Biochemist: The target is heat shock protein STI from Triticinae: MEIKQLEDDNFVKERVSDLKRQADEAFKKQGYLNASVLYTQALKMDNFDAKLLSNRSLCWLRMGDGQRAFDDAAKCKRLRPKWAKAHYRQGAALMFMKEYMLRIPHSRVV

The starting binder is a nanobody, numbered sequentially along its chain: DVQLVESGGGLVQPGGSLRLSCAASESIFSTDIMAWYRQGPGEQRELVAVIFDDGSPAYADSVKGRFTISRDNAKNMVYLLMSNLRPEDTAVYYCNRNNQDPWGQGTQVTVSS

Predicted structure:
């Protein structure tokens, strides 16, 4: 096993963890746009982190973007098919999009 | 390594418009996250507009409907069209790539009657 390969892997994991921490802090302050950018950066370094996808899905939902919320939840579910939160995120996104489609096209706003 | 130069700021009356430009010294890829931030006097830098790696934009609630972010990858340019400007939009505006160093010097936008 090459020590340099292990050191590079640890550096990436620490960087991803730092980005996630910053994103979680932004999320707590209701900075969902900031959080979504930070989660996206972490995901570019670690494409297979279901927790990051779940968190970004919630950011999208809070910003009213049901399609992006669904896409992230679907990826999350593919990575962790038995994880209850992944199913919850997908269901929440589908409900948002269904309600949005049913209300917005038929609404006559003053 | 990548240099970002903001321009297009100035003094404008409330309700006015400005178009900010951001020139990058190297090629920007379509998958780069490009964003505009602003910092008012005594405030922390805040994200106002972003183009994500899939090319779609998003905006802070405070500027939604008034600001439009766009990019021209062939020219290595990012733009922020600001409409219906208000005094609270007064800030130094910075563009950024991938939320990483380096940051440019910014361009001052002042909205005052």
């Amino acid at each position: 096993m090459e020590i340099k390969q292990l050191e590079d892997d640890n550096f990436v994991k620490e960087r991803v963890s730092d980005l996630k921490r910053q994103a979680d802090e932004a999320f707590k302050k209701q900075g969902y746009l900031n959080a979504s950018v930070l989660y996206t950066q972490a995901l570019k370094m670690d494409n297979f982190d279901a927790k990051l996808l779940s968190n970004r899905s919630l950011c999208w939902l809070r910003m009213g973007d049901g399609q992006r919320a669904f896409d992230d939840a679907a990826k999350c579910k593919r990575l962790r098919p038995k994880w209850a939160k992944a199913h919850y995120r997908q269901g929440a996104a589908l409900m948002f999009m269904k309600e949005y489609m049913l209300r917005i096209p038929h609404s006559r706003v003053v | 390594d990548v240099q970002l130069v903001e321009s297009g700021g100035g003094l404008v009356q409330p309700g006015g418009s400005l178009r900010l430009s951001c020139a990058a010294s190297e090629s920007i890829f379509s998958t780069d996250i490009m964003a505009w931030y602003r910092q008012g006097p005594g405030e922390q830098r805040e994200l106002v507009a972003v183009i994500f790696d899939d090319g779609s934009p998003a905006y802070a609630d405070s500027v939604k409907g008034r600001f439009t972010i766009s990019r021209d990858n062939a020219k290595n340019m990012v733009y922020l069209l600001m409409s219906n400007l208000r005094p609270e939009d007064t800030a130094v505006y910075y563009c950024n790539r991938n939320n990483q160093d380096p940051w440019g010097q910014g361009t001052q936008v002042t909205v005052s009657s």

Where does it sit?

Structural biologist: On a mostly helical face that includes the target's hydrophobic Leu33, Val37 and Trp60 and its polar Thr40, Gln41, Lys44 and Arg68. All structures and binding outcomes here are predictions, not measurements.

Biochemist: Does the first round, Phe52→Leu/Asp54→Tyr/Tyr59→Arg in CDR2, hurt binding?

Structural biologist: Yes, it is predicted to, so the starting design stays. Phe52 lies against the target's Leu33, Ser36, Val37 and Trp60, whereas leucine keeps only Trp60. Position 54 goes from grazing the target's Arg68 to grazing its Arg56, and 59 stays marginal. No single swap can be blamed yet.

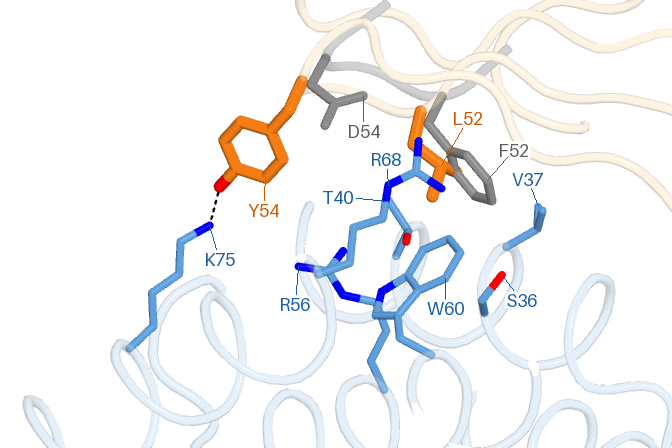
Phe52→Leu and Asp54→Tyr near the target's Trp60, Arg56 and Arg68, with old side chains gray, new ones orange and target residues blue. In every panel, a dashed line is a polar contact in that particular model; some don't hold up in repeat predictions, and the text doesn't count them.

Biochemist: Would Ile33→Leu in CDR1 make the binder better?

Structural biologist: Probably not; it looks far worse. Isoleucine rests against the target's Thr40, while the leucine variant has no reliable placement. The two are isomers, so shape, perhaps isoleucine's branch near the backbone, seems to matter.

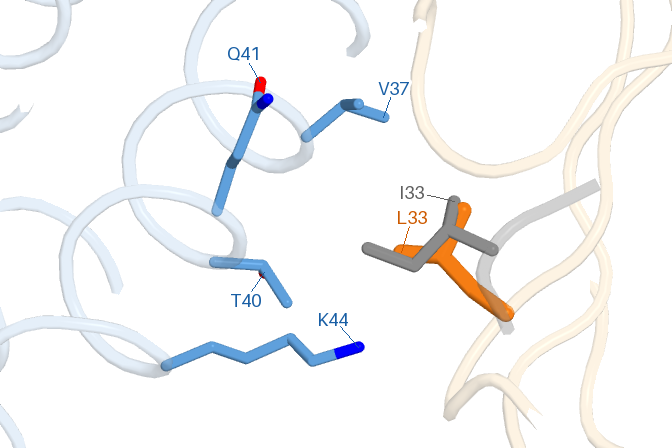
Ile33→Leu beside the target's Val37, Thr40, Gln41 and Lys44.

Biochemist: Characterise the outcome of Phe52→Leu alone.

Structural biologist: Improved predicted binding, and this becomes the current lead. Leucine again keeps only the target's Trp60, so the contacts don't explain the gain. It does suggest that the first round suffered from Tyr54, Arg59 or both.

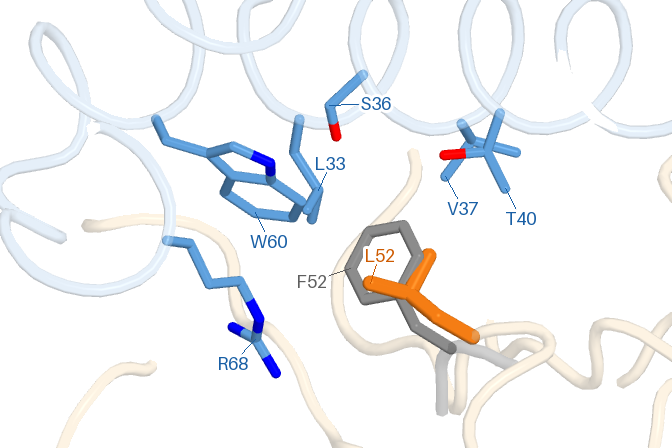
Phe52→Leu amid the target's Leu33, Ser36, Val37 and Trp60.

Biochemist: Does Thr31→Lys/Leu52→Glu/Pro57→Arg hurt the current lead?

Structural biologist: Yes, badly, in the prediction, and the pose becomes uncertain. In the lead, the backbones of 31 and 57 hydrogen-bond to the target's Lys44 and Arg68 respectively, and Leu52 meets its Trp60. Putting a charge against that hydrophobic ring could be costly, though it isn't tested alone.

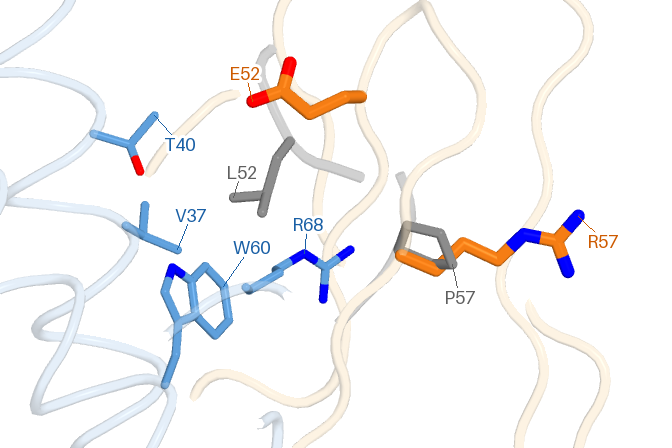
Leu52→Glu and Pro57→Arg, laid onto the earlier pose, near the target's Trp60 and Arg68.

Biochemist: Would Asp53→Glu/Pro57→Thr/Asp101→Glu help?

Structural biologist: Probably not; it looks much worse, with no trustworthy pose. Asp53 sits against the target's Lys44, Pro57 bonds to its Arg68, and Asp101 in CDR3 has no regular partner. Charge is preserved, so side-chain length or loop shape may be responsible.

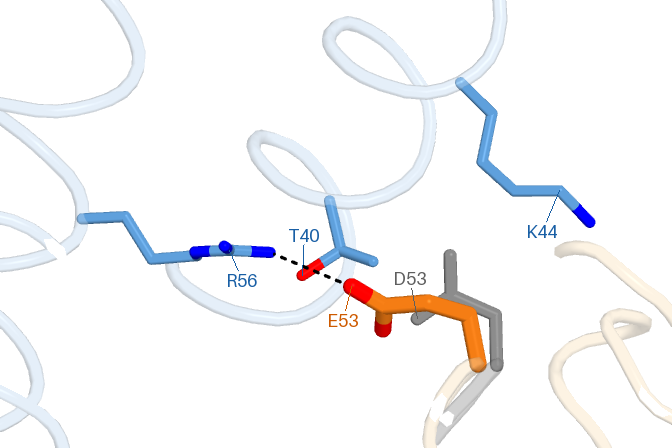
Asp53→Glu near the target's Thr40, Lys44 and Arg56.

Biochemist: Characterise Asp53→Trp/Pro57→Ser/Asn99→Gln.

Structural biologist: Severely impaired predicted binding, and no clear docking. Asn99 only brushes the target's Leu38 and Gln41. Tryptophan replaces a small acid beside the target's positive Lys44, a plausible liability, but the proline goes too.

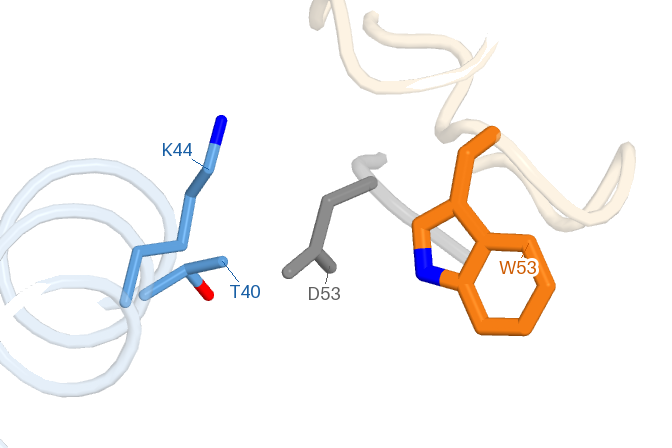
Asp53→Trp, overlaid on the earlier pose, by the target's Thr40 and Lys44.

Biochemist: Does Leu52→Gln/Asp53→Asn/Tyr59→Trp/Asn98→Gly weaken it?

Structural biologist: Yes, a large loss is predicted, and the binder can't be placed reliably. Position 52 turns polar beside the target's Trp60, and 53 loses its charge beside Lys44. Glycine may also loosen the backbone at 98, which bonds to the target's Gln41. Tyr59 contributes little contact, but the causes can't be separated.

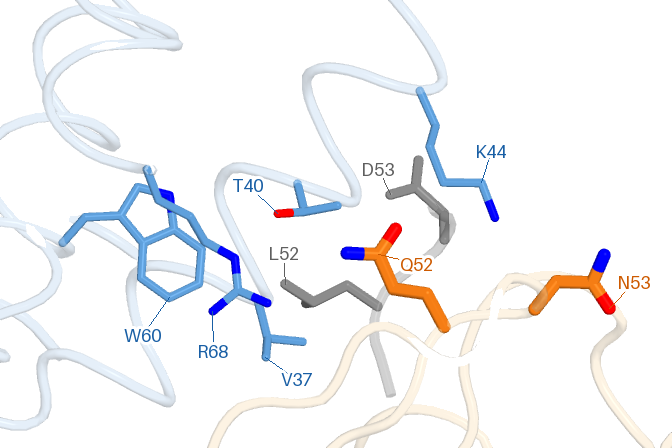
Leu52→Gln and Asp53→Asn, set on the earlier pose, near the target's Trp60 and Lys44.

Biochemist: Would Leu52→Gly/Ala58→Leu/Asn99→Thr be an improvement?

Structural biologist: Probably not; it looks far worse, and its position is unresolved. In the lead, Leu52 and Ala58 both touch the target's Trp60, while Asn99 is peripheral. Glycine removes one of those side chains entirely, which could mask whatever the other swaps do.

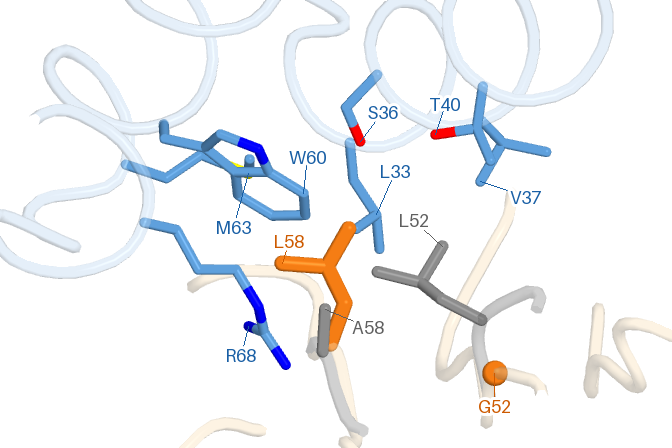
Ala58→Leu and Leu52→Gly, laid onto the earlier pose, around the target's Leu33, Trp60 and Met63.

Biochemist: Characterise Gln100→Asn in CDR3.

Structural biologist: Essentially unchanged predicted binding, so it isn't kept. Glutamine has no consistent partner, and the shorter amide only skims the target's Arg15.

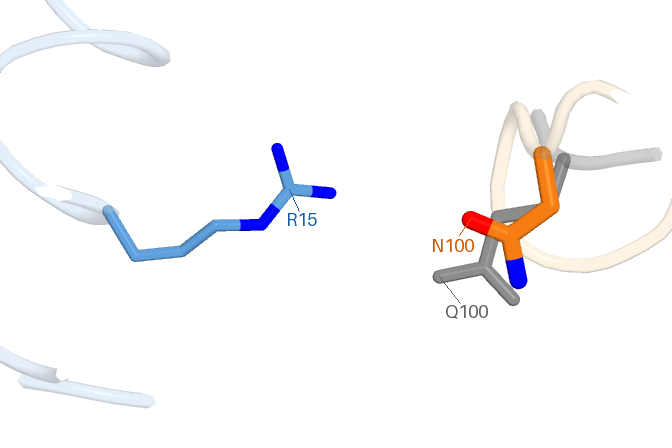
Gln100→Asn near the target's Arg15.

Biochemist: Does Thr31→Asn/Ser56→Asp/Asn98→Asp/Asn99→Ile hurt?

Structural biologist: Yes, predicted binding falls, and the lead stands. Position 31 keeps its backbone bond, and 56 still bonds to the target's Arg68, now through its backbone. Asp98 gives up the backbone bond to the target's Gln41 but gains one to Arg15 and a salt bridge with Lys44. Ile99 settles against the target's Val37 and Leu38. These richer contacts don't explain the decline.

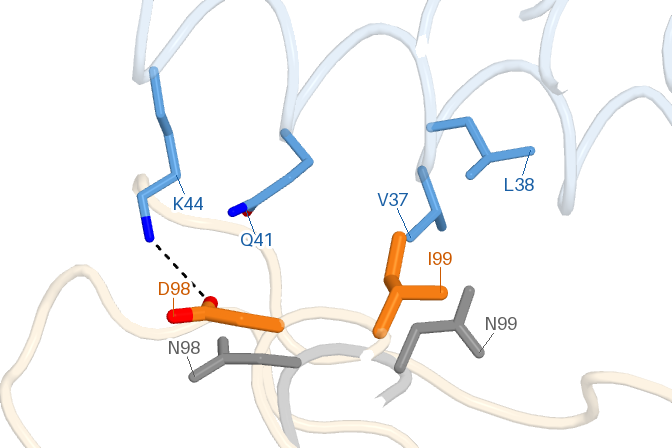
Asn98→Asp and Asn99→Ile facing the target's Val37, Leu38, Gln41 and Lys44.

Biochemist: Would Thr31→Ser/Ile33→Trp/Leu52→Ile/Asp53→His do better?

Structural biologist: Probably not; it looks much worse, with no dependable pose. The original residues meet the target's Lys44, Thr40 and Trp60. Since even leucine is poorly tolerated at binder position 33, tryptophan is a suspect, though not an isolated one.

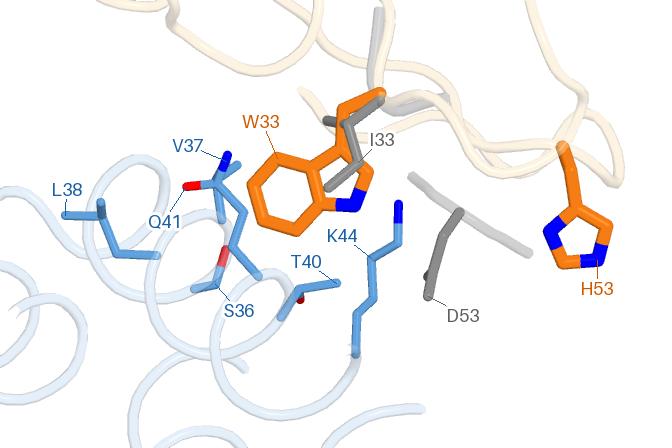
Ile33→Trp and Asp53→His, overlaid on the earlier pose, near the target's Thr40, Gln41 and Lys44.

Biochemist: Characterise Ser56→Tyr/Ala58→Leu/Asn99→Leu.

Structural biologist: Improved predicted binding, and all three enter the current lead. Tyr56 trades serine's hydrogen bond for packing against the target's Arg68. Leu58 reaches beyond Trp60 to the target's Leu33 and Met63. Leu99 covers the target's Val37, Leu38 and Gln41, and its backbone bonds to Arg15. The binder's Asp54 gains a salt bridge with Arg68, while Pro57 loses its bond there. Burying more hydrophobic surface probably helps, but the credit is shared.

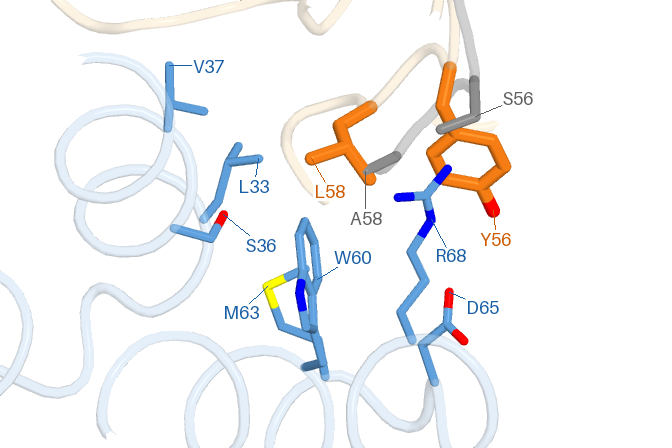
Ala58→Leu and Ser56→Tyr by the target's Leu33, Trp60, Met63 and Arg68.

Biochemist: Does Phe29→Val/Thr31→Arg/Pro57→Arg/Gln100→Asn hurt this lead?

Structural biologist: No, it is predicted to help, and it becomes the current lead. The swapped positions hardly explain why: 29 and 57 have no lasting contact, 31 keeps its backbone bond to the target's Lys44, and 100 still grazes Arg15. Elsewhere, Leu52 gains the target's Val37 and Tyr56 hydrogen-bonds to its Asp65, so the effect may be indirect.

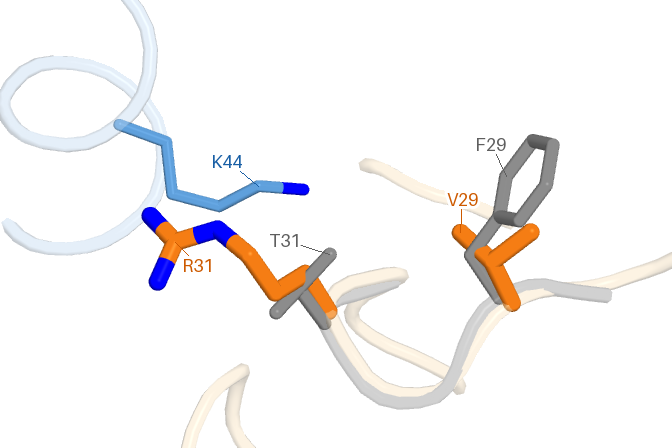
Thr31→Arg and Phe29→Val with the target's Lys44.

Biochemist: Would Ile33→His/Leu99→Phe/Asn100→Phe make it better?

Structural biologist: Probably not; it looks far worse, and the docking turns doubtful. In the lead, Ile33 fits against the target's Thr40, Gln41 and Lys44, Leu99 against Val37, Leu38 and Gln41, and Asn100 sits at the edge. Rigid rings may not fit where those aliphatic chains do.

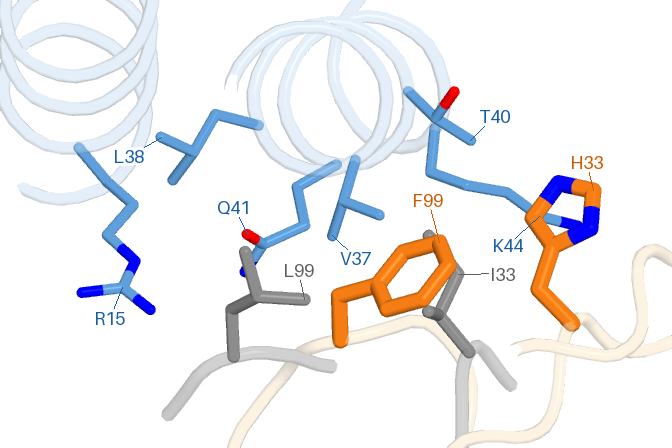
Leu99→Phe and Ile33→His among the target's Val37, Leu38, Thr40 and Gln41.

Biochemist: Characterise the reversal Arg31→Thr.

Structural biologist: Predicted binding is about the same, and Arg31 stays. Both residues bond to the target's Lys44 through the backbone, which may be why the side chain matters little. The earlier gain probably doesn't depend on this arginine.

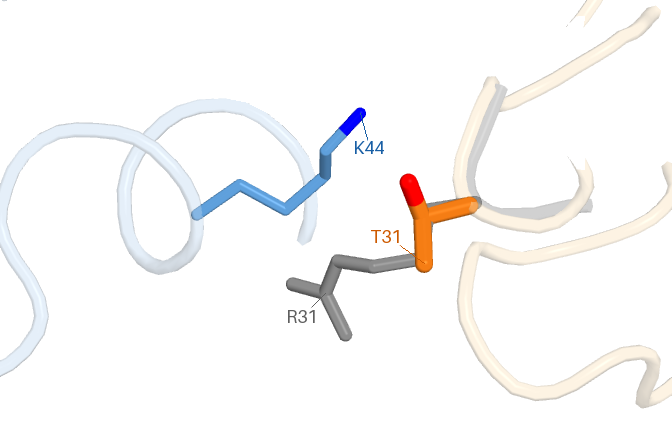
Arg31→Thr beside the target's Lys44.

Biochemist: Does Arg31→Gln/Asp32→Gln/Ile33→Tyr hurt?

Structural biologist: Yes, a steep drop is predicted, with no convincing pose. In the lead, all three lie by the target's Lys44, Asp32 only lightly. Losing that acid may matter, but every variant replacing Ile33 fares badly, which points toward the tyrosine.

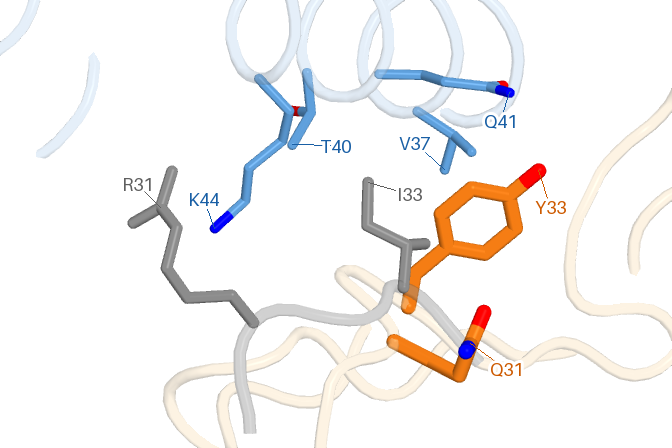
Ile33→Tyr and Arg31→Gln near the target's Thr40, Gln41 and Lys44.

Biochemist: Which design is best overall?

Structural biologist: The one carrying Phe29→Val/Thr31→Arg/Phe52→Leu/Ser56→Tyr/Pro57→Arg/Ala58→Leu/Asn99→Leu/Gln100→Asn. It is predicted to bind far better than the start, with a confidently modelled interface. Its sequence is: DVQLVESGGGLVQPGGSLRLSCAASESIVSRDIMAWYRQGPGEQRELVAVILDDGYRLYADSVKGRFTISRDNAKNMVYLLMSNLRPEDTAVYYCNRNLNDPWGQGTQVTVSS

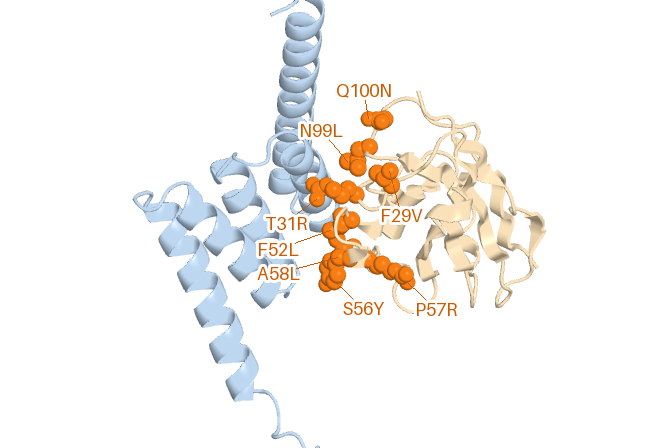
The final complex, with the target pale blue, the binder pale orange and side chains that differ from the start as orange spheres.

Biochemist: What does this target want from a binder?

Structural biologist: The predictions favor aliphatic side chains over its Leu33, Val37, Leu38 and Trp60: leucines at binder positions 52, 58 and 99, supported by Leu47 and Val50. Only Leu52 shows its benefit in isolation. They also favor keeping the binder's Ile33 against Thr40, Gln41 and Lys44.

Around that core, the best model puts the binder's Asp53 by Lys44, Asp54 and Tyr56 by Arg68, and Asn98 in hydrogen bonds with Gln41 and Lys44. Position 31 works through its backbone and accepts threonine or arginine.

The predictions argue against replacing Ile33, even with leucine. Less firmly, because those swaps come in groups, they argue against changing Asp53 or putting glycine or a polar residue at 52. Extra contacts alone don't guarantee better predicted binding.